Minibinder variants against a gammaproteobacterial acetyltransferase

The target was an acetyltransferase family protein from Gammaproteobacteria.

Target sequence: MPSHISFKAFTPSNKNACLRIFDANCPTYFAENERADYAAFLENNPEGYDVCVYNNDIVGAYGLCGSDQEFRELNWILISPSAQGIGIGHEFLSRAIESARSLNLTQIKIAASHLSAPFFAKYGALEICEIPDGWGLGMHRIDMELNLS

Starting binder: MVEIEIEVDEVELEGGRRKFKVSIELVLSNGDVVPIVRLFKLGTSIEKIIETVRRRFEEYAEFYGDELENPEDVYERLIKLLRKKLKEYYEENR

The two are predicted to dock like this:
Amino acid sequence: MPSHISFKAFTPSNKNACLRIFDANCPTYFAENERADYAAFLENNPEGYDVCVYNNDIVGAYGLCGSDQEFRELNWILISPSAQGIGIGHEFLSRAIESARSLNLTQIKIAASHLSAPFFAKYGALEICEIPDGWGLGMHRIDMELNLS
Amino acid sequence: MVEIEIEVDEVELEGGRRKFKVSIELVLSNGDVVPIVRLFKLGTSIEKIIETVRRRFEEYAEFYGDELENPEDVYERLIKLLRKKLKEYYEENR
Repeated sequence: MPSHISFKAFTPSNKNACLRIFDANCPTYFAENERADYAAFLENNPEGYDVCVYNNDIVGAYGLCGSDQEFRELNWILISPSAQGIGIGHEFLSRAIESARSLNLTQIKIAASHLSAPFFAKYGALEICEIPDGWGLGMHRIDMELNLS
Repeated sequence: MVEIEIEVDEVELEGGRRKFKVSIELVLSNGDVVPIVRLFKLGTSIEKIIETVRRRFEEYAEFYGDELENPEDVYERLIKLLRKKLKEYYEENR
């Protein structure tokens, strides 16, 4: 783990930084019409959502959502393009998996896109189904499951 | 070189639903395994399965890039092997 990466709980003061990272991932990894959904998610001050700080800048965010006894959802995982390639994605998945195991969950569910699914597959997530245009025209939804057993 | 492992079978999901599972694993030269797994409705035609795998492989190839070494060769070997596995399965379970 790079020694300059740290994590802290999302707070409303982080909202604009997270939205800038979202915009930088459009249209490659997110459709523009998802922006309103992400903004609404952040406005609800989601529990368990963390921001990643690297060199004193917020460069990413992730978190497990939900309250089911067997699974959590891993949605809205973002990394600034300028901070890619230094292991941040690995750290996000490692931390999410560790948190889910500490809660005795059996599964992490991921609502990915056709473009992001290969990233999650690297960590053992399996594609379950595809919903064409599920995130908007041209952005297909790929539901994935990562089993923790 | 990238090795390809393919399994096809009917599976039962939670709730008793049955699907046709096509499991593809790409074994990279460094030993990492990249799974490309898809569930289909029972009875999905071989050509529909091939087309779906073709589309998904394109995204995996874009993401993994040079880690696949020669993506065109991997793709050609993948489709040839997948078609063979599907034909064998359908002949054994017709």

Every structure and effect reported here was computed from a model of the interface, not measured.

The first variant combined L39I, R56N and Y60M. Binder Leu39, on strand 3, grazed target Ile128. On helix 1, Arg56 lay against target His114 and formed a salt bridge with Glu127, while Tyr60 touched target Pro118 and Ala121 and hydrogen-bonded to Glu127. With these changes, affinity was predicted to fall sharply. No reliable pose emerged. Losing two polar partners of target Glu127 was a plausible cause, though the changes were not separated.

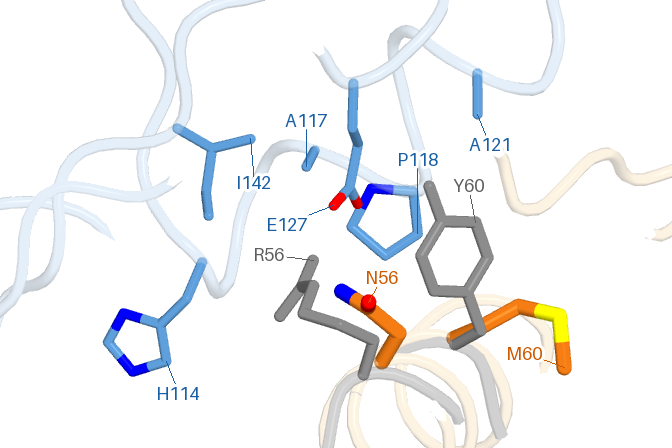
R56N and Y60M overlaid on the baseline pose near target His114, Pro118 and Glu127, with old side chains gray, new ones orange and target residues blue. The close-ups each come from a single predicted structure, whose polar contacts are dashed; the discussion ignores those that don't recur across predictions.

R38K altered a strand 3 arginine that rested on target Glu127 and Cys129. Relative to the baseline, predicted affinity was lowered. The binder's placement became uncertain. Since lysine kept the charge, arginine's reach or its flat guanidinium group probably mattered.

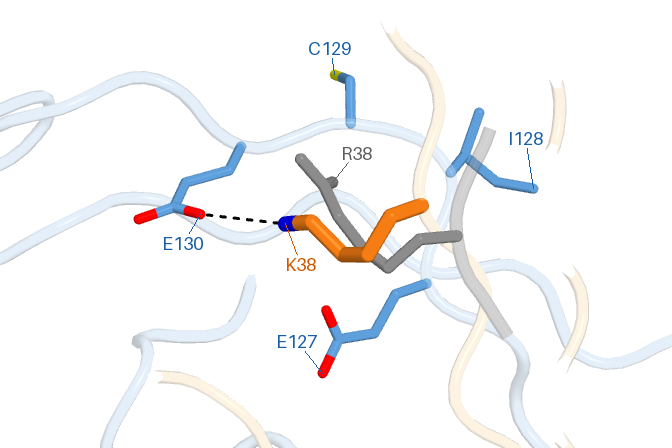
R38K beside target Glu127, Ile128, Cys129 and Glu130.

Y60F removed the hydroxyl from the binder tyrosine that touched target Pro118 and Ala121 and hydrogen-bonded to Glu127. The prediction: a much worse binder. The complex could not be modelled with confidence. Because the ring remained, the result pointed to the hydroxyl's hydrogen bond as an important anchor.

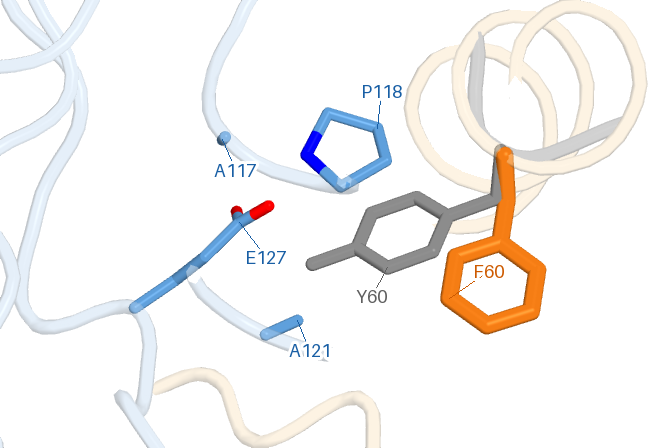
Y60F overlaid on the baseline pose near target Pro118, Ala121 and Glu127.

E59Y replaced a helix 1 glutamate that leaned on His114 in a target loop. The model estimated that this diminished binding. It gave no dependable pose, but a bulky neutral ring may have suited the histidine's surroundings less well than a carboxylate.

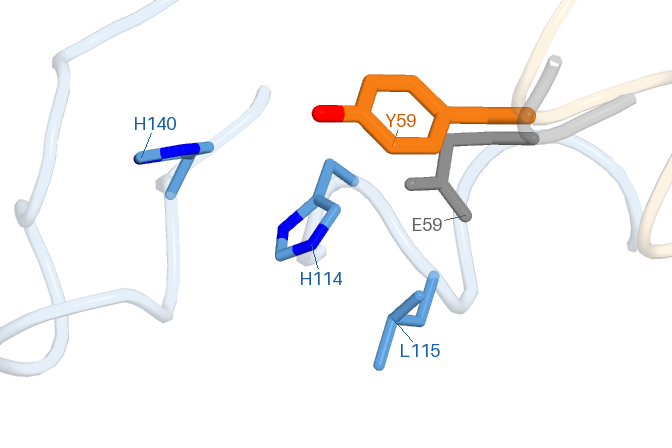
E59Y beside target His114, Leu115 and His140.

L39F, F63A and Y64W came together. Binder Leu39 brushed target Ile128. On helix 1, Phe63 covered target Pro118 and Phe119, and Tyr64 touched target Lys122 and hydrogen-bonded to the Pro118 backbone. When these changes were made, computed binding went down steeply. The new contacts were unresolved. Alanine may have uncovered a hydrophobic patch, or either larger ring may have fitted poorly.

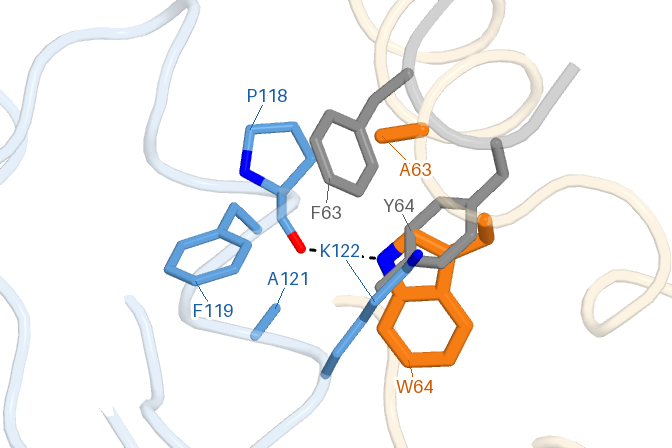
Y64W and F63A near target Pro118, Phe119, Ala121 and Lys122.

E14H changed a binder loop residue that had no consistent target contact. The short version: likely much better binding. His14 hydrogen-bonded to target Glu70, and binder Arg38 gained a hydrogen bond to the backbone of target Ile128. Swapping an acid for a hydrogen-bond donor near a target carboxylate may have relieved repulsion and let the binder settle. This variant became the baseline.

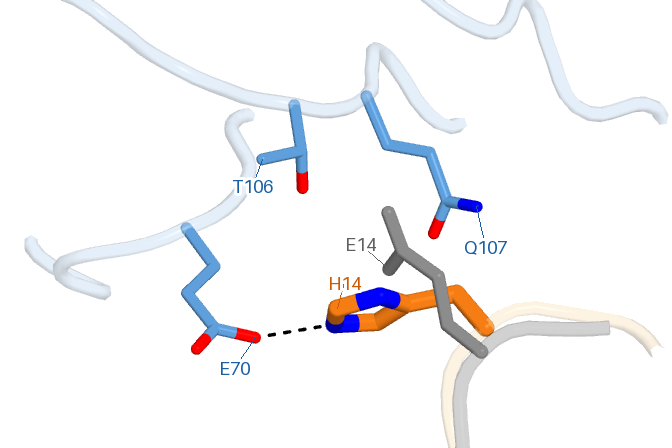
E14H near target Glu70, Thr106 and Gln107, with the old binder overlaid on the new pose.

E59D shortened the binder acid next to target His114 by one methylene. With this change, affinity was expected to decrease greatly. No trustworthy pose was found. The charge was conserved, so in this background the shorter reach or aspartate's weaker helix preference may have been responsible.

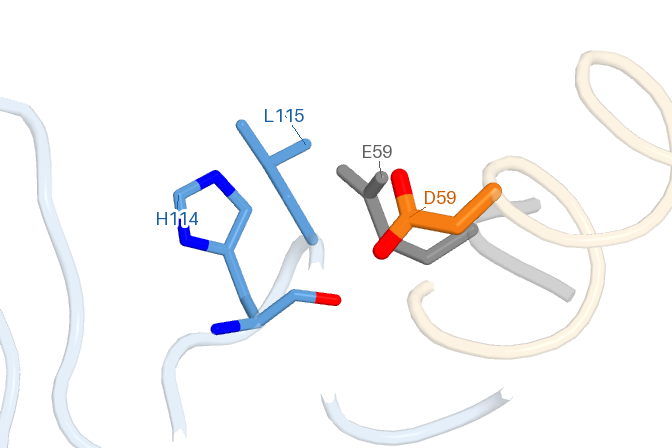
E59D overlaid on the baseline pose beside target His114 and Leu115.

V37A trimmed a strand 3 valine that sat against target Leu126 and shared a backbone hydrogen bond with Glu127. Against the baseline, modelled affinity was greatly lowered. The binding mode was left unclear. Alanine offers less hydrophobic surface and favors strands less, and either could have loosened the pairing with the target strand.

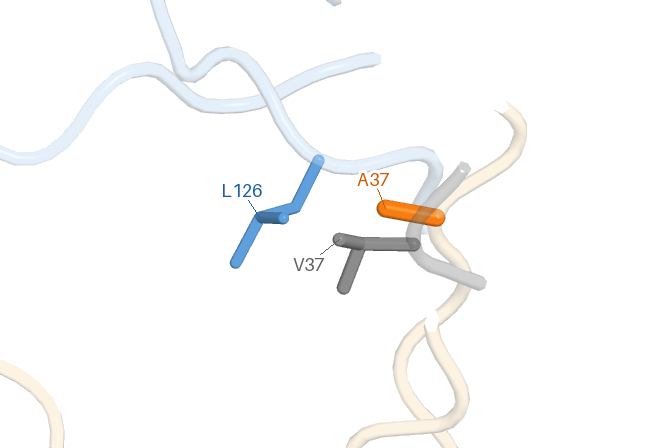
V37A beside target Leu126.

The next variant carried H14D, R56N and Y64W. Binder His14 had bonded to target Glu70, Arg56 had engaged target His114 and Glu127, and Tyr64 had touched target Lys122. The computed verdict: a far worse binder. It could not be placed reliably. An acid near target Glu70 and a missing salt bridge were both plausible liabilities, but neither was isolated.

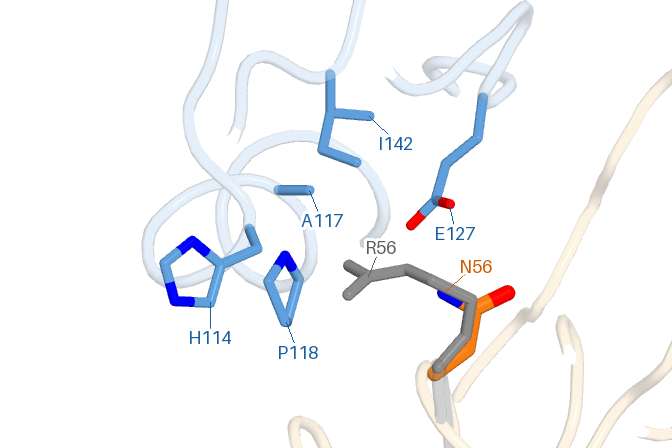
R56N overlaid on the baseline pose near target His114, Pro118 and Glu127.

E67K reversed the charge of a binder loop residue with no lasting target contact. The model estimated that binding was strongly diminished. It settled on no clear pose, and the contacts did not explain the loss.

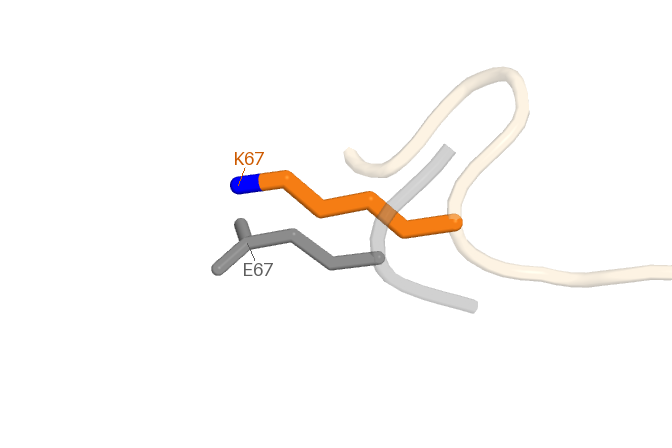
E67K, with no target residue close enough to draw.

R38N, R56V and F63E were applied together. Both binder arginines formed salt bridges with target Glu127, and Arg38 also bonded to the target Ile128 backbone. Binder Phe63 lay across target Pro118, Phe119 and Lys122. With these replacements, predicted binding went far down. The binder adopted a different pose, in which Asn38 only skimmed target Cys129, Glu130 and Ile131, Val56 grazed target Ile131, and Glu63 found no stable partner. Removing charge pairing and hydrophobic cover at once probably left too little to hold the original arrangement.

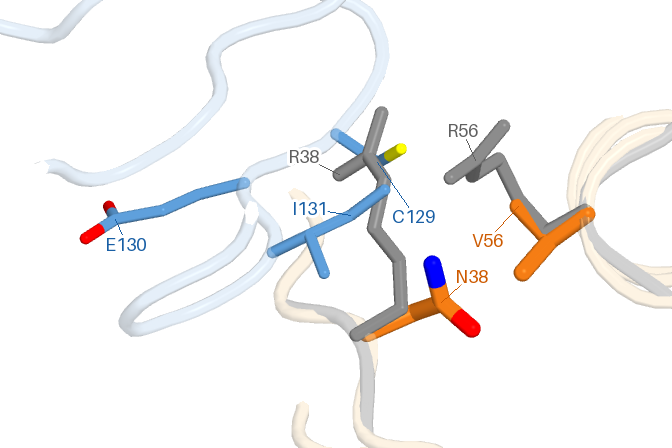
R38N and R56V near target Cys129, Glu130 and Ile131, with the old binder overlaid on the new pose.

R17E replaced a strand 2 arginine that formed a salt bridge with target Glu145. In short: likely much worse binding. Glu17 made no persistent contact, and binder Arg38 lost its hydrogen bond to the target Ile128 backbone. Turning an attraction into a repulsion may have disturbed the neighboring interface too.

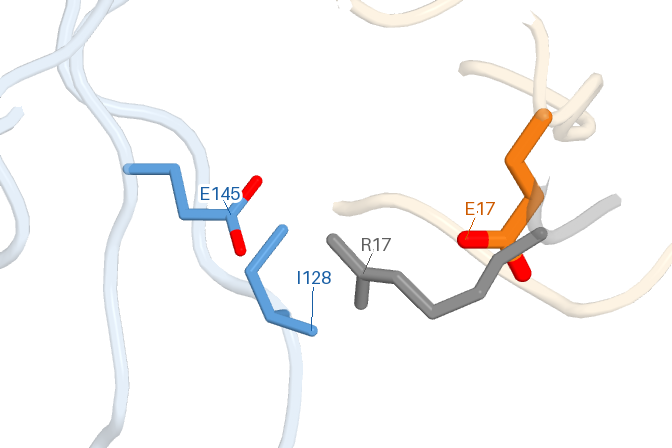
R17E near target Ile128 and Glu145.

R56L, E59A and F63S all lay on helix 1. Binder Arg56 had paired with target Glu127 and, like Glu59, touched target His114, while Phe63 had covered target Pro118, Phe119 and Lys122. Affinity was predicted to drop heavily in this variant. No convincing complex formed in the model. Leucine could not supply the salt bridge, nor serine the aromatic surface, though each change's share was unknown.

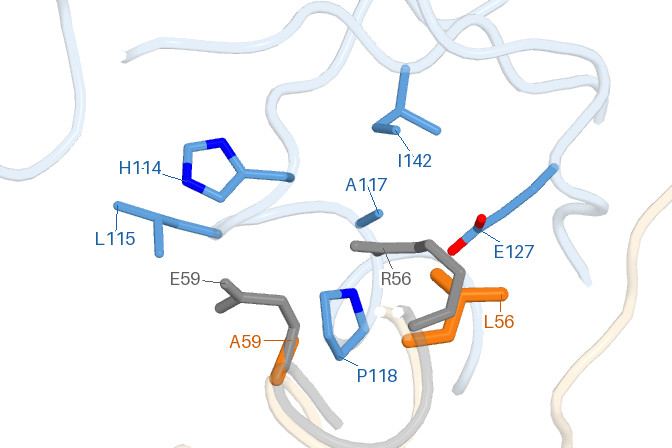
R56L and E59A overlaid on the baseline pose near target His114, Leu115 and Glu127.

Another variant joined R38N, L39Y and E59W. Binder Arg38 had contacted target Glu127, Ile128 and Cys129. Binder Leu39 had touched target Ile128 and paired with the Glu127 backbone, and binder Glu59 had rested on target His114. Relative to the baseline, computed affinity was much lower. The pose was uncertain. The lost arginine was one suspect, given R38K, and the two large rings may have added crowding.

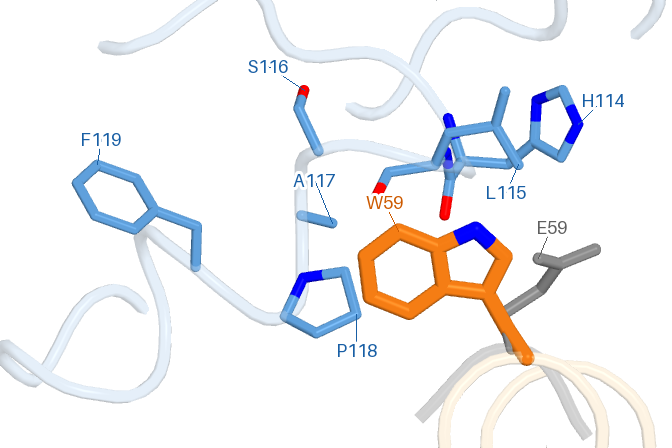
E59W overlaid on the baseline pose near target His114, Leu115, Pro118 and Phe119.

L39H, E59D and I79M were made together. Binder Leu39 had lain against target Ile128 with its backbone bonded to Glu127, Glu59 had touched target His114, and Ile79, on helix 2, had no regular target contact. The prediction: a much better binder. His39 kept both of leucine's interactions, and added contact with target Leu126 and a further hydrogen bond to the Glu127 backbone. Asp59 still touched target His114, Met79 stayed off the interface, and binder Leu13 gained contact with target Ile128. Histidine's ability to both pack and hydrogen-bond may have tightened the strand pairing, but no variant tested it alone. Since E59D by itself had been strongly unfavorable, its companions apparently offset or altered its effect. All three changes were kept.

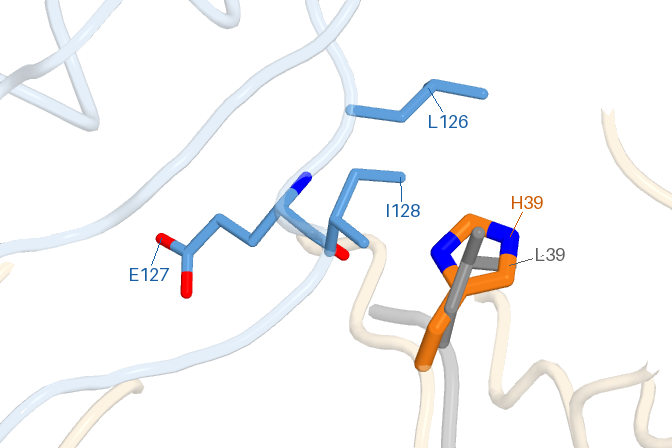
L39H beside target Leu126, Glu127 and Ile128.

The best design carried E14H, L39H, E59D and I79M, and was predicted to bind far better than the start, with a confidently modelled interface.

Final binder: MVEIEIEVDEVELHGGRRKFKVSIELVLSNGDVVPIVRHFKLGTSIEKIIETVRRRFEDYAEFYGDELENPEDVYERLMKLLRKKLKEYYEENR

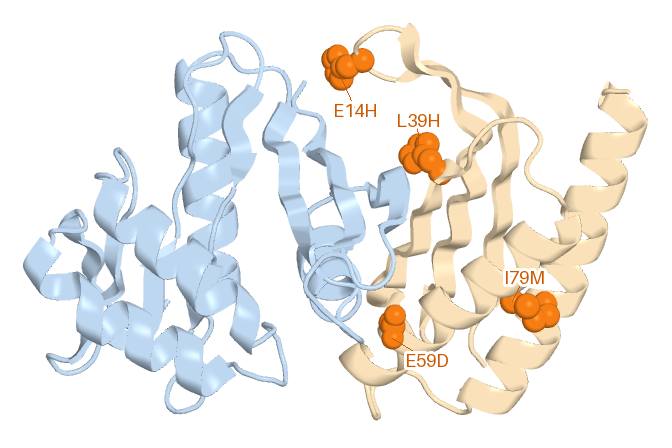
The final complex, with the target pale blue, the binder pale orange and side chains that differ from the start as orange spheres.

The predictions favored a binder that paired with the target strand around Glu127 and surrounded that acid with Arg38, Arg56 and the hydroxyl of Tyr60. Along the pairing, they favored valine at binder position 37 against target Leu126, and the best design had histidine at 39. Binder Arg17 and Arg55 met the target acids Glu145 and Glu130, respectively. Histidine was preferred to glutamate at binder position 14, although in the final model it rested on target Gln107 instead of bonding to Glu70. The binder's aromatic Phe63 and Tyr64 covered the target helix from Pro118 to Lys122, but were only ever changed in combinations. At binder position 59, an acid beside target His114 was favored, with aspartate succeeding only alongside L39H and I79M. The predictions argued against acids at binder positions 14 and 17, alanine at 37, large rings at 59 and lysine at 67, and even against the conservative changes R38K and Y60F.